Biochemist: The site on the ribosomal silencing factor RsfS mixes aromatic and aliphatic side chains with many acidic ones. How can a 79-residue minibinder cover the greasy parts without stranding those carboxylates away from water?

The target sequence is MADLDVLRRAIAILEEKKAQGLVVIDLSEVSIPTEHFVVVGTDNPVHARALVNALRVGLPVKPLHSEGLEERRWIVLDYGEFVVHILEGEAREFYDIESLWADYTIDPEELQN

The starting binder is SLSNRGAYAYYNLVKAVENGDKEYFEEALEFLVGALKSIKQPRRLIKKLEKIKEGATEEEKEFLEFAIKYAEEKIKEMQ

The two are predicted to dock like this:
Amino acid sequence: MADLDVLRRAIAILEEKKAQGLVVIDLSEVSIPTEHFVVVGTDNPVHARALVNALRVGLPVKPLHSEGLEERRWIVLDYGEFVVHILEGEAREFYDIESLWADYTIDPEELQN
Amino acid sequence: SLSNRGAYAYYNLVKAVENGDKEYFEEALEFLVGALKSIKQPRRLIKKLEKIKEGATEEEKEFLEFAIKYAEEKIKEMQ
């Protein structure tokens, strides 16, 4: 499936670039118009920029929508079938997307095949 | 319209509160609450909003208190 291949590549890129605490959330049974979230943390805005640039260069598609790119505390990259959330330091713990969706968290290895 | 960005409605809600944008807030809230019936533990949203409220300005608290009350009413309707 082409969209799942793009998701797998995004995860590999983020891990290669040392994205912190990568979490995958499976939303296929939730009434939200996307299939997965990928949530990662960063040390600082430079690291966040590096992650965004690595995805831009390494993925065959561009986001349909992007938010937070100038501020870089909470960046959203909406690829349609999945959404990447990049959160800097304390913002990740404060907004805590993971606890809202804790029942839907999966092991990224489940996407390897 | 921000409703077209439903895939990240929680982000939109948080930003609407921070910006004091009532129409954006109402759109994001309605979308997020509409998804609660498909969520195993919908009260997680209430806990999250209460946490954000602890550090909020007085104007932000007004938005967050409304959101909490609205979400609680919708959860009761699901029972």

Structural biologist: Every structure and outcome here is computed, from comparisons of predicted interfaces, and none is measured. At the start, the binder's first helix lies across target Val76, Trp74 and Tyr95. Its third helix meets target Phe94, Asp96 and Leu100, and the loop before it reaches target Trp101.

Biochemist: What happens in the first step, R5I/K40R/K48P/I52R?

Structural biologist: Predicted binding is far weaker, with no reliable pose. Binder Lys48 originally pairs with target Asp96, and binder Ile52 rests on target Phe94. Proline could disrupt the third helix, but four simultaneous edits leave the cause open.

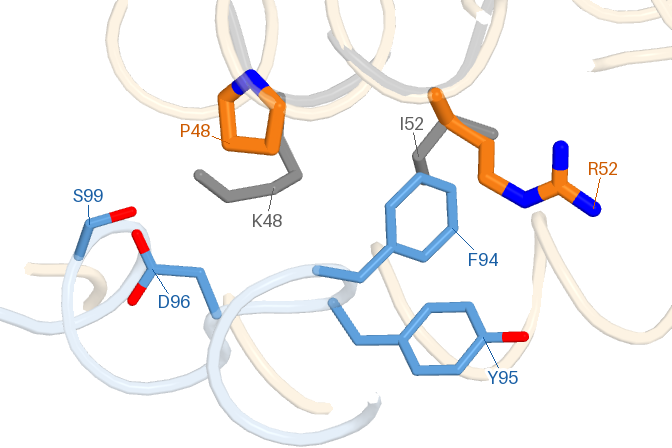
K48P and I52R laid onto the earlier pose near target Phe94 and Asp96, with old side chains gray, new ones orange and target residues blue. Each close-up shows one of several predicted models, with close polar atoms joined by dashes; a bond that most other predictions lack is treated as absent in the text.

Biochemist: And I52Q alone, in the third helix?

Structural biologist: Predicted affinity is lower. Glutamine still lies against target Phe94, and binder Lys48 gains a hydrogen bond to the backbone of target Asp96. An amide is probably a poorer partner for the phenyl ring than isoleucine's hydrocarbon.

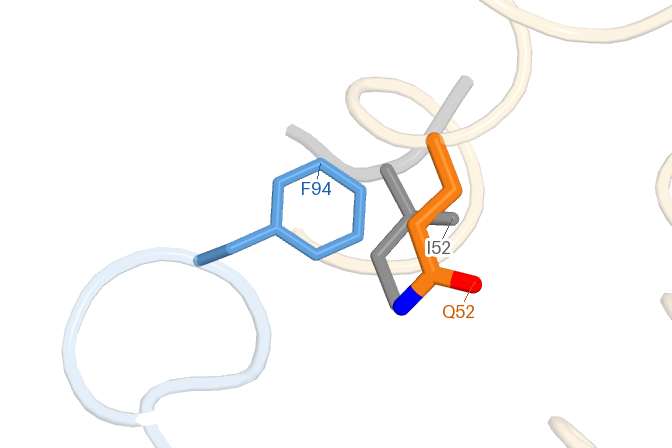
I52Q beside target Phe94.

Biochemist: What about F31M, in the second helix?

Structural biologist: It weakens predicted binding. Neither side chain holds a steady contact with the target, yet the pose shifts and binder Ala7 leaves target Thr34. The phenylalanine may support the binder's own fold.

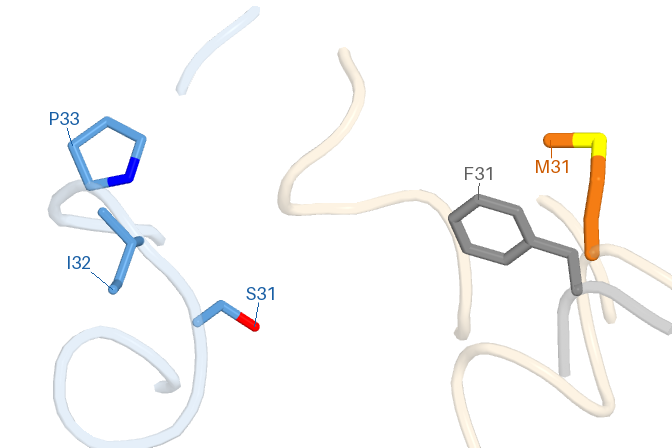
F31M with target Ser31, Ile32 and Pro33.

Biochemist: How does I52P fare?

Structural biologist: Predicted affinity is much lower, and the complex cannot be placed with confidence. Proline lacks the backbone NH that a helix needs, so it plausibly distorts the segment facing target Phe94.

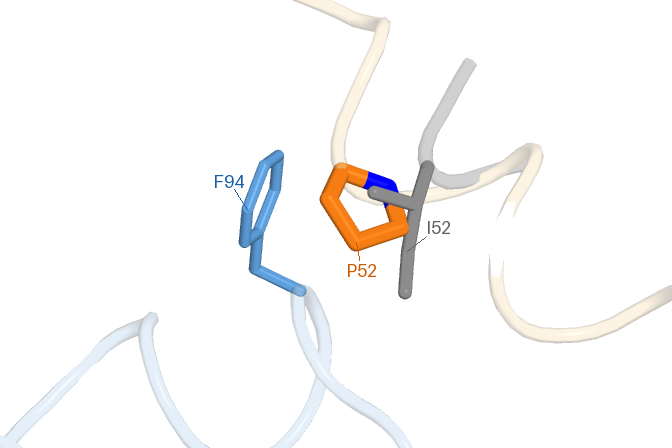
I52P near target Phe94.

Biochemist: What does V14E do in the first helix?

Structural biologist: Predicted binding becomes far weaker, and no dependable pose emerges. Binder Val14 nestles against target Trp74 and Tyr95. Burying a carboxylate between those rings would likely cost hydration with little in return.

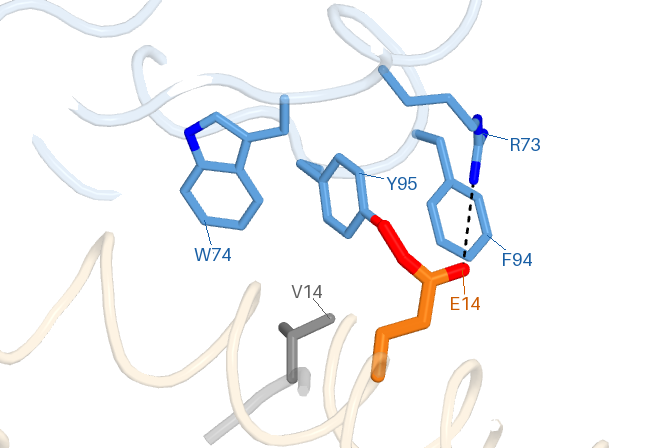
V14E near target Trp74 and Tyr95.

Biochemist: And A7G, earlier in that helix?

Structural biologist: Predicted affinity is lower. Alanine's methyl sits against target Thr34, whereas glycine only grazes target Phe37, His85 and Ile97. Despite new contacts elsewhere, losing the methyl may loosen both the fit and the helix.

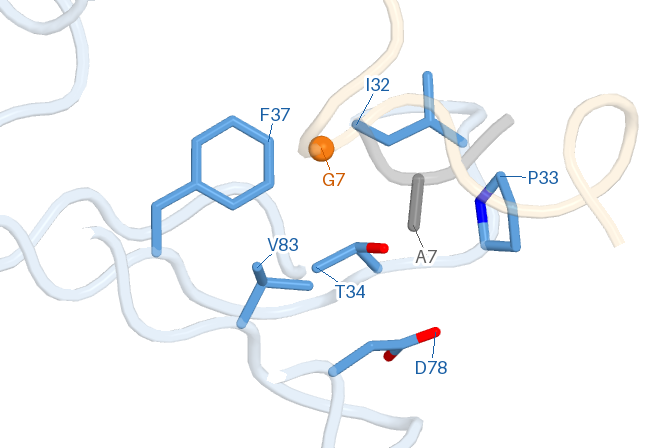
A7G with target Pro33, Thr34 and Phe37.

Biochemist: What comes of R5E/V14K/E18R/K48R?

Structural biologist: Much weaker predicted binding, without a trustworthy pose. Binder position 14 again brings a charge to the aromatic patch, and the glutamate that hydrogen-bonds to target Tyr95 is replaced. The first echoes V14E, though this step isolates no edit.

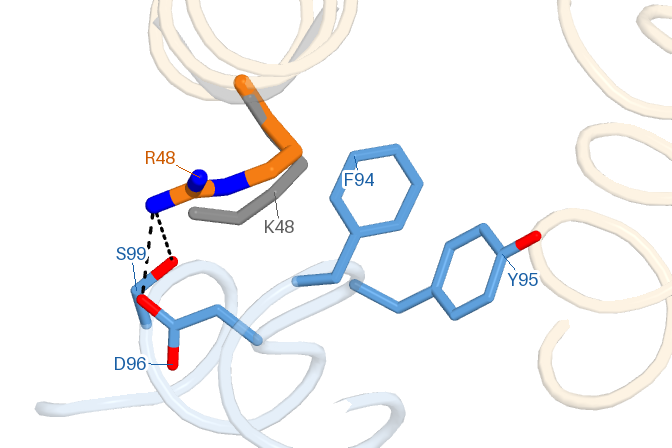
K48R near target Tyr95, Asp96 and Ser99.

Biochemist: And A7P/Y11H/E18D/Q41M?

Structural biologist: Predicted affinity is far lower, and the pose is uncertain. Proline enters the first helix, while a smaller ring replaces binder Tyr11, which covers target Glu67, Trp74 and Val76. Aspartate also has less reach toward target Tyr95. Any of these could contribute.

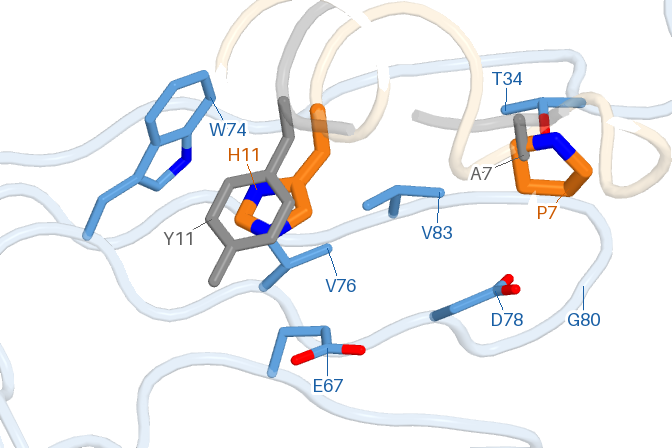
A7P and Y11H near target Thr34, Glu67, Trp74 and Val76.

Biochemist: What follows from G6A, in the first helix?

Structural biologist: Weaker predicted binding. Binder Gly6 just brushes target Pro33, and alanine makes no lasting contact. Alanine usually suits a helix, and these contacts do not explain the loss.

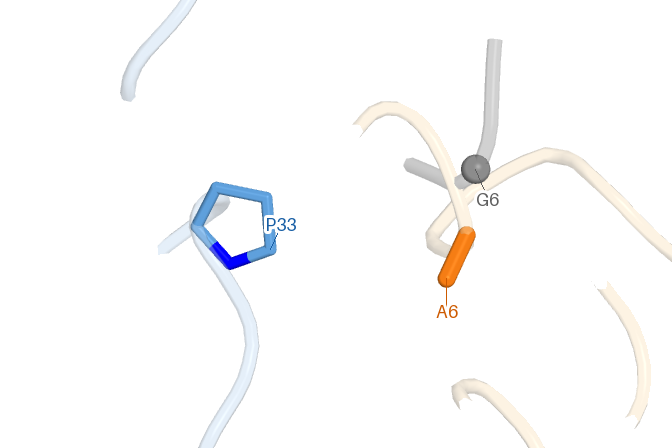
G6A near target Pro33.

Biochemist: How about G6I/Y8R/K15N/E18S?

Structural biologist: Predicted binding is far weaker, with no credible pose. The edits remove the binder ring lying on target Val76 and Asp78, the lysine paired with target Glu71, and the glutamate bonded to target Tyr95. Their separate costs are unknown. The starting sequence remains the best design so far.

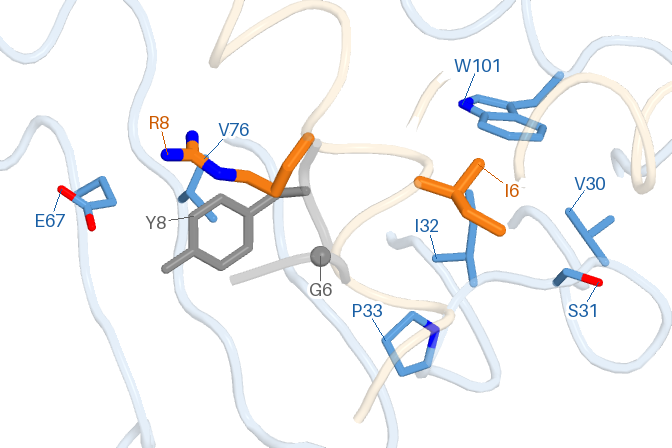
Y8R and G6I laid onto the earlier pose, with target Pro33, Glu67 and Val76.

Biochemist: What does N12Y do in the first helix?

Structural biologist: Predicted affinity is higher, and the edit is carried forward. The asparagine has no steady partner, but tyrosine lies against target Glu67 and hydrogen-bonds to it. Its reach seems to extend the interface, offering both a ring to pack and a donor for the acid. Elsewhere, binder Leu36 gains target Trp101 and binder Ile39 gains target Val30, while binder Lys40 leaves target Asp103 and Tyr104.

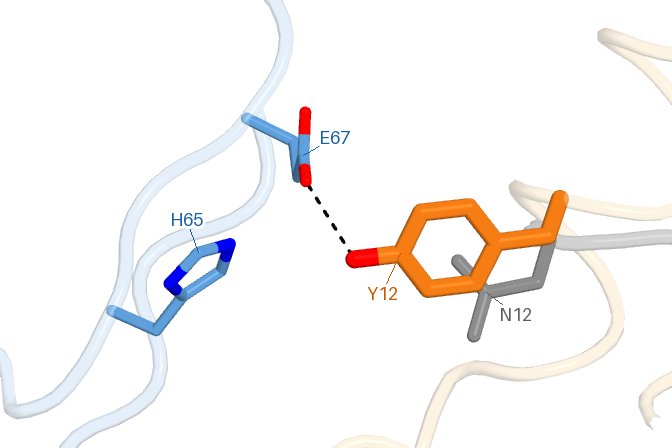
N12Y beside target His65 and Glu67.

Biochemist: On that background, what about R5M/A7G/A35E/L36A?

Structural biologist: Predicted binding is much weaker, and the pose moves. In the best design so far, binder Arg5 forms a salt bridge with target Glu67, and binder Ala35 and Leu36 touch target Trp101. None of their replacements keeps a steady contact, and glycine at position 7 only skims the target. The damage may be shared.

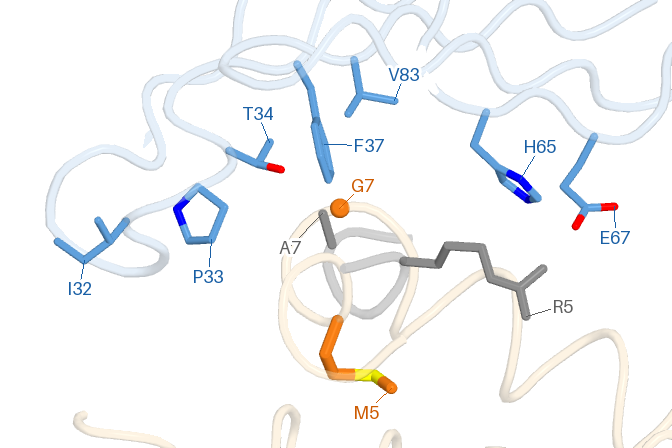
A7G and R5M with target Pro33, Thr34, His65 and Glu67.

Biochemist: And R5I/Y10F/E18H/K51M?

Structural biologist: Far lower predicted affinity, again with a shifted pose. Phenylalanine keeps much of binder Tyr10's packing but has no hydroxyl to bond with the backbone of target Tyr95. The other replacements lose polar links to target Glu67, Tyr95 and Asp96, so the hydroxyl cannot be singled out.

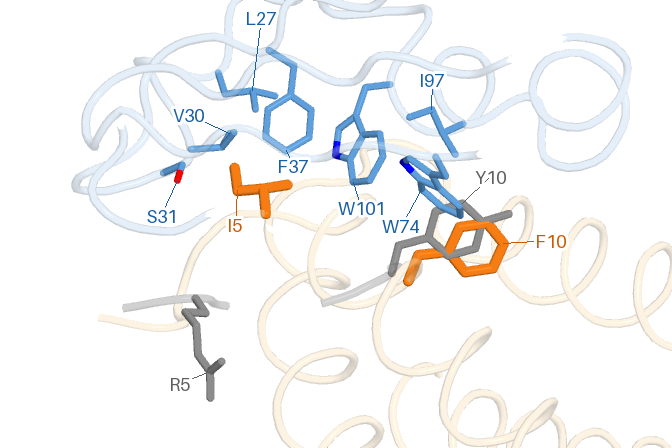
Y10F and R5I with target Phe37, Trp74 and Ile97.

Biochemist: How does Y8Q/V14T/I39V/I52L compare?

Structural biologist: Its predicted binding is far weaker. Binder Gln8 keeps the hydrogen bond to target Asp78 but loses the ring's packing. Binder Thr14 no longer touches target Trp74, and binder Val39 falls short of target Val30 and Tyr104, while binder Leu52 still meets target Phe94. Several modest losses of nonpolar contact may add up.

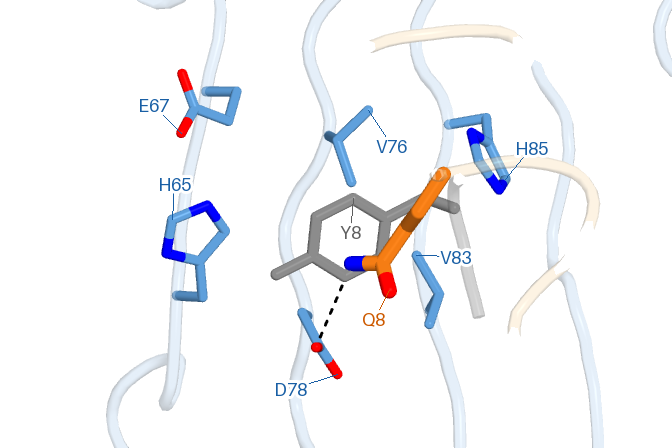
Y8Q with target Val76, Asp78 and Val83.

Biochemist: What about G6R alone?

Structural biologist: Predicted affinity is lower. Arginine lies against target Pro33, and binder Lys40 regains target Asp103. However, binder Tyr10 loses packing with target Tyr95, and binder Leu36 leaves target Trp101. In this background, the trade appears unfavorable.

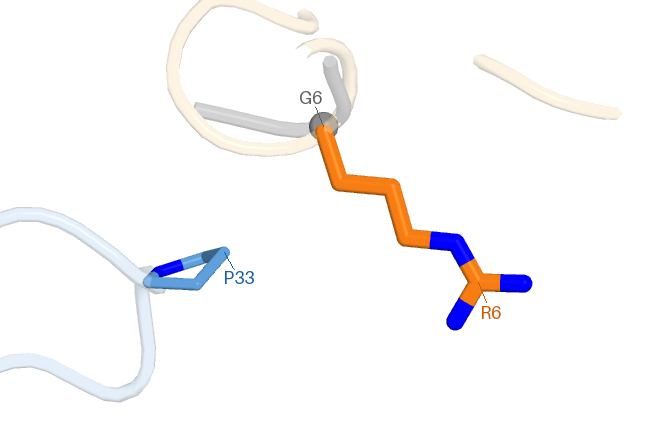
G6R beside target Pro33.

Biochemist: And L36S, in the second helix?

Structural biologist: It gives weaker predicted binding. Leucine rests on target Leu100 and Trp101, whereas serine hydrogen-bonds to target Tyr104. That bond apparently cannot repay the lost packing, including that of binder Ile39 on target Val30.

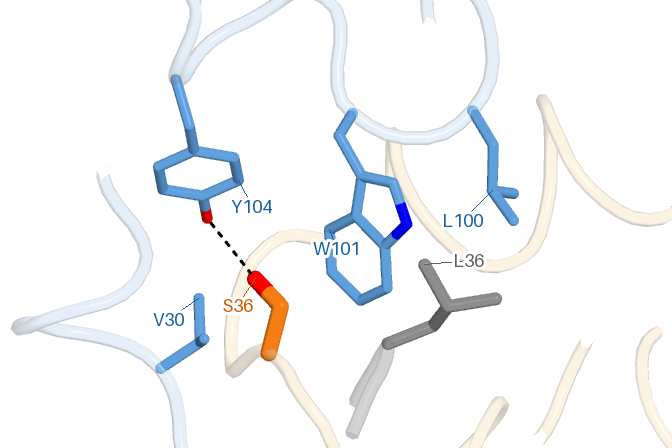
L36S with target Leu100, Trp101 and Tyr104.

Biochemist: What happens with G6R/Y8N/A35Q/K48L?

Structural biologist: Predicted binding is stronger, so all four edits join N12Y in the best design so far. Binder Arg6 meets target Pro33, and binder Asn8 keeps the hydrogen bond to target Asp78 without tyrosine's bulk. Binder Gln35 contacts target Ile32 in place of Trp101. Binder Leu48 gives up lysine's salt bridge and hydrogen bonds but lies against target Asp96 and Leu100. Since G6R alone lowers predicted affinity, the gain presumably depends on its companions, though none can be credited individually.

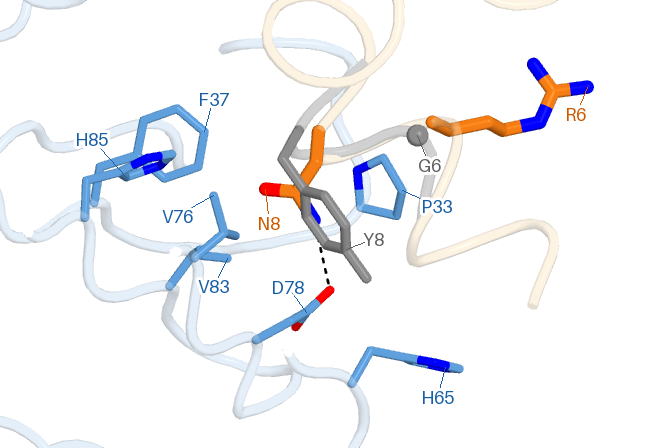
Y8N and G6R with target Pro33, Val76 and Asp78.

Biochemist: From there, what does A7H do?

Structural biologist: Predicted affinity is much lower. Alanine fits against target Pro33 and Thr34, while histidine hydrogen-bonds to target Thr34 and Asp78. Meanwhile, binder Ser38 and Ile39 lose target Ser31 and Val30, respectively. The ring is probably too bulky here, and together with A7G this suggests a space sized for a methyl.

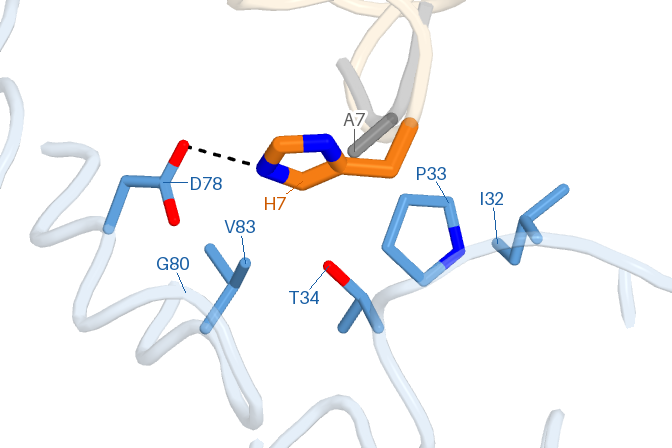
A7H with target Pro33, Thr34 and Asp78.

Biochemist: And Y10I, in the same helix?

Structural biologist: Predicted binding is far weaker. Tyrosine lies against target Trp74 and Ile97 and hydrogen-bonds to the backbone of target Tyr95. Isoleucine loses that bond and hardly reaches target Trp74, Ile97 or Leu100. Being hydrophobic seems insufficient without tyrosine's length and polar tip.

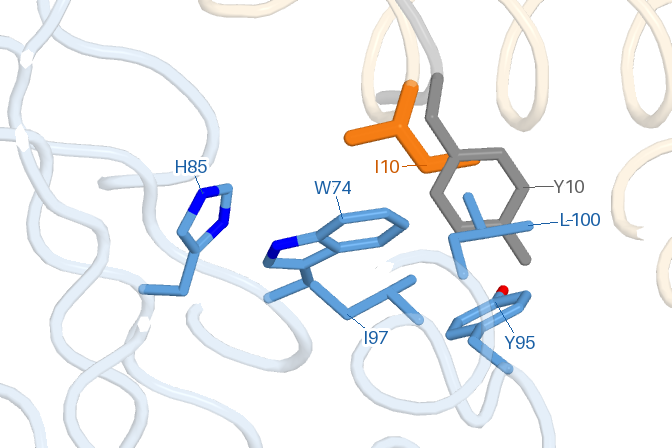
Y10I with target Trp74, Tyr95 and Ile97.

Biochemist: Which design comes out best overall?

Structural biologist: The one carrying G6R/Y8N/N12Y/A35Q/K48L. Its predicted affinity is far higher than the starting design's, and its interface is modelled with confidence.

Its sequence is SLSNRRANAYYYLVKAVENGDKEYFEEALEFLVGQLKSIKQPRRLIKLLEKIKEGATEEEKEFLEFAIKYAEEKIKEMQ

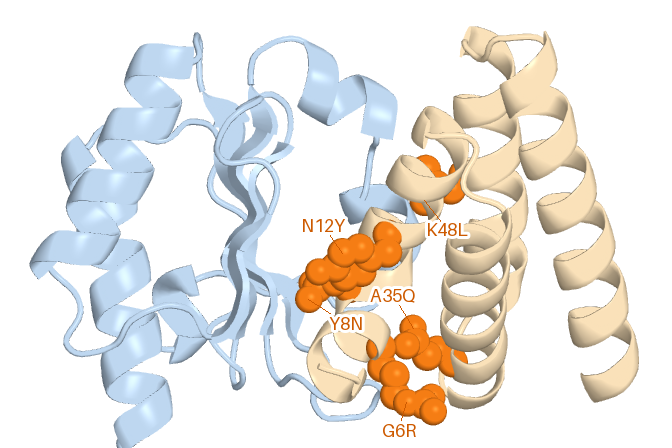
The final complex, with the target pale blue, the binder pale orange and the side chains that differ from the start as orange spheres.

Biochemist: So what does this target want from a binder?

Structural biologist: The predictions favor a first helix that fits closely around target Trp74. On the binder, that means a small alanine at 7, a tyrosine at 10 to pack and reach the backbone of target Tyr95, and a nonpolar valine at 14. Binder Tyr12, beside target Glu67, is the one gain traced to a single edit. Binder Tyr11 also covers the aromatic patch, though it is never changed alone.

Further along, they favor hydrophobic side chains at binder positions 36 and 52, with Ile52 against target Phe94, and keeping binder Phe31, perhaps for the fold. In the final model, binder Ile39 covers target Trp101, and binder Leu45 and Leu48 meet target Leu100. The target's acids find polar partners: binder Asn8 with target Asp78, binder Lys15 with target Glu71, binder Arg44 with target Asp103, and binder Lys51 with target Glu93 and Asp96. Those contacts are not tested individually.

The predictions disfavor proline within the helices, charge at binder position 14, either glycine or bulk at 7, and new hydrogen bonds bought at the expense of close nonpolar packing.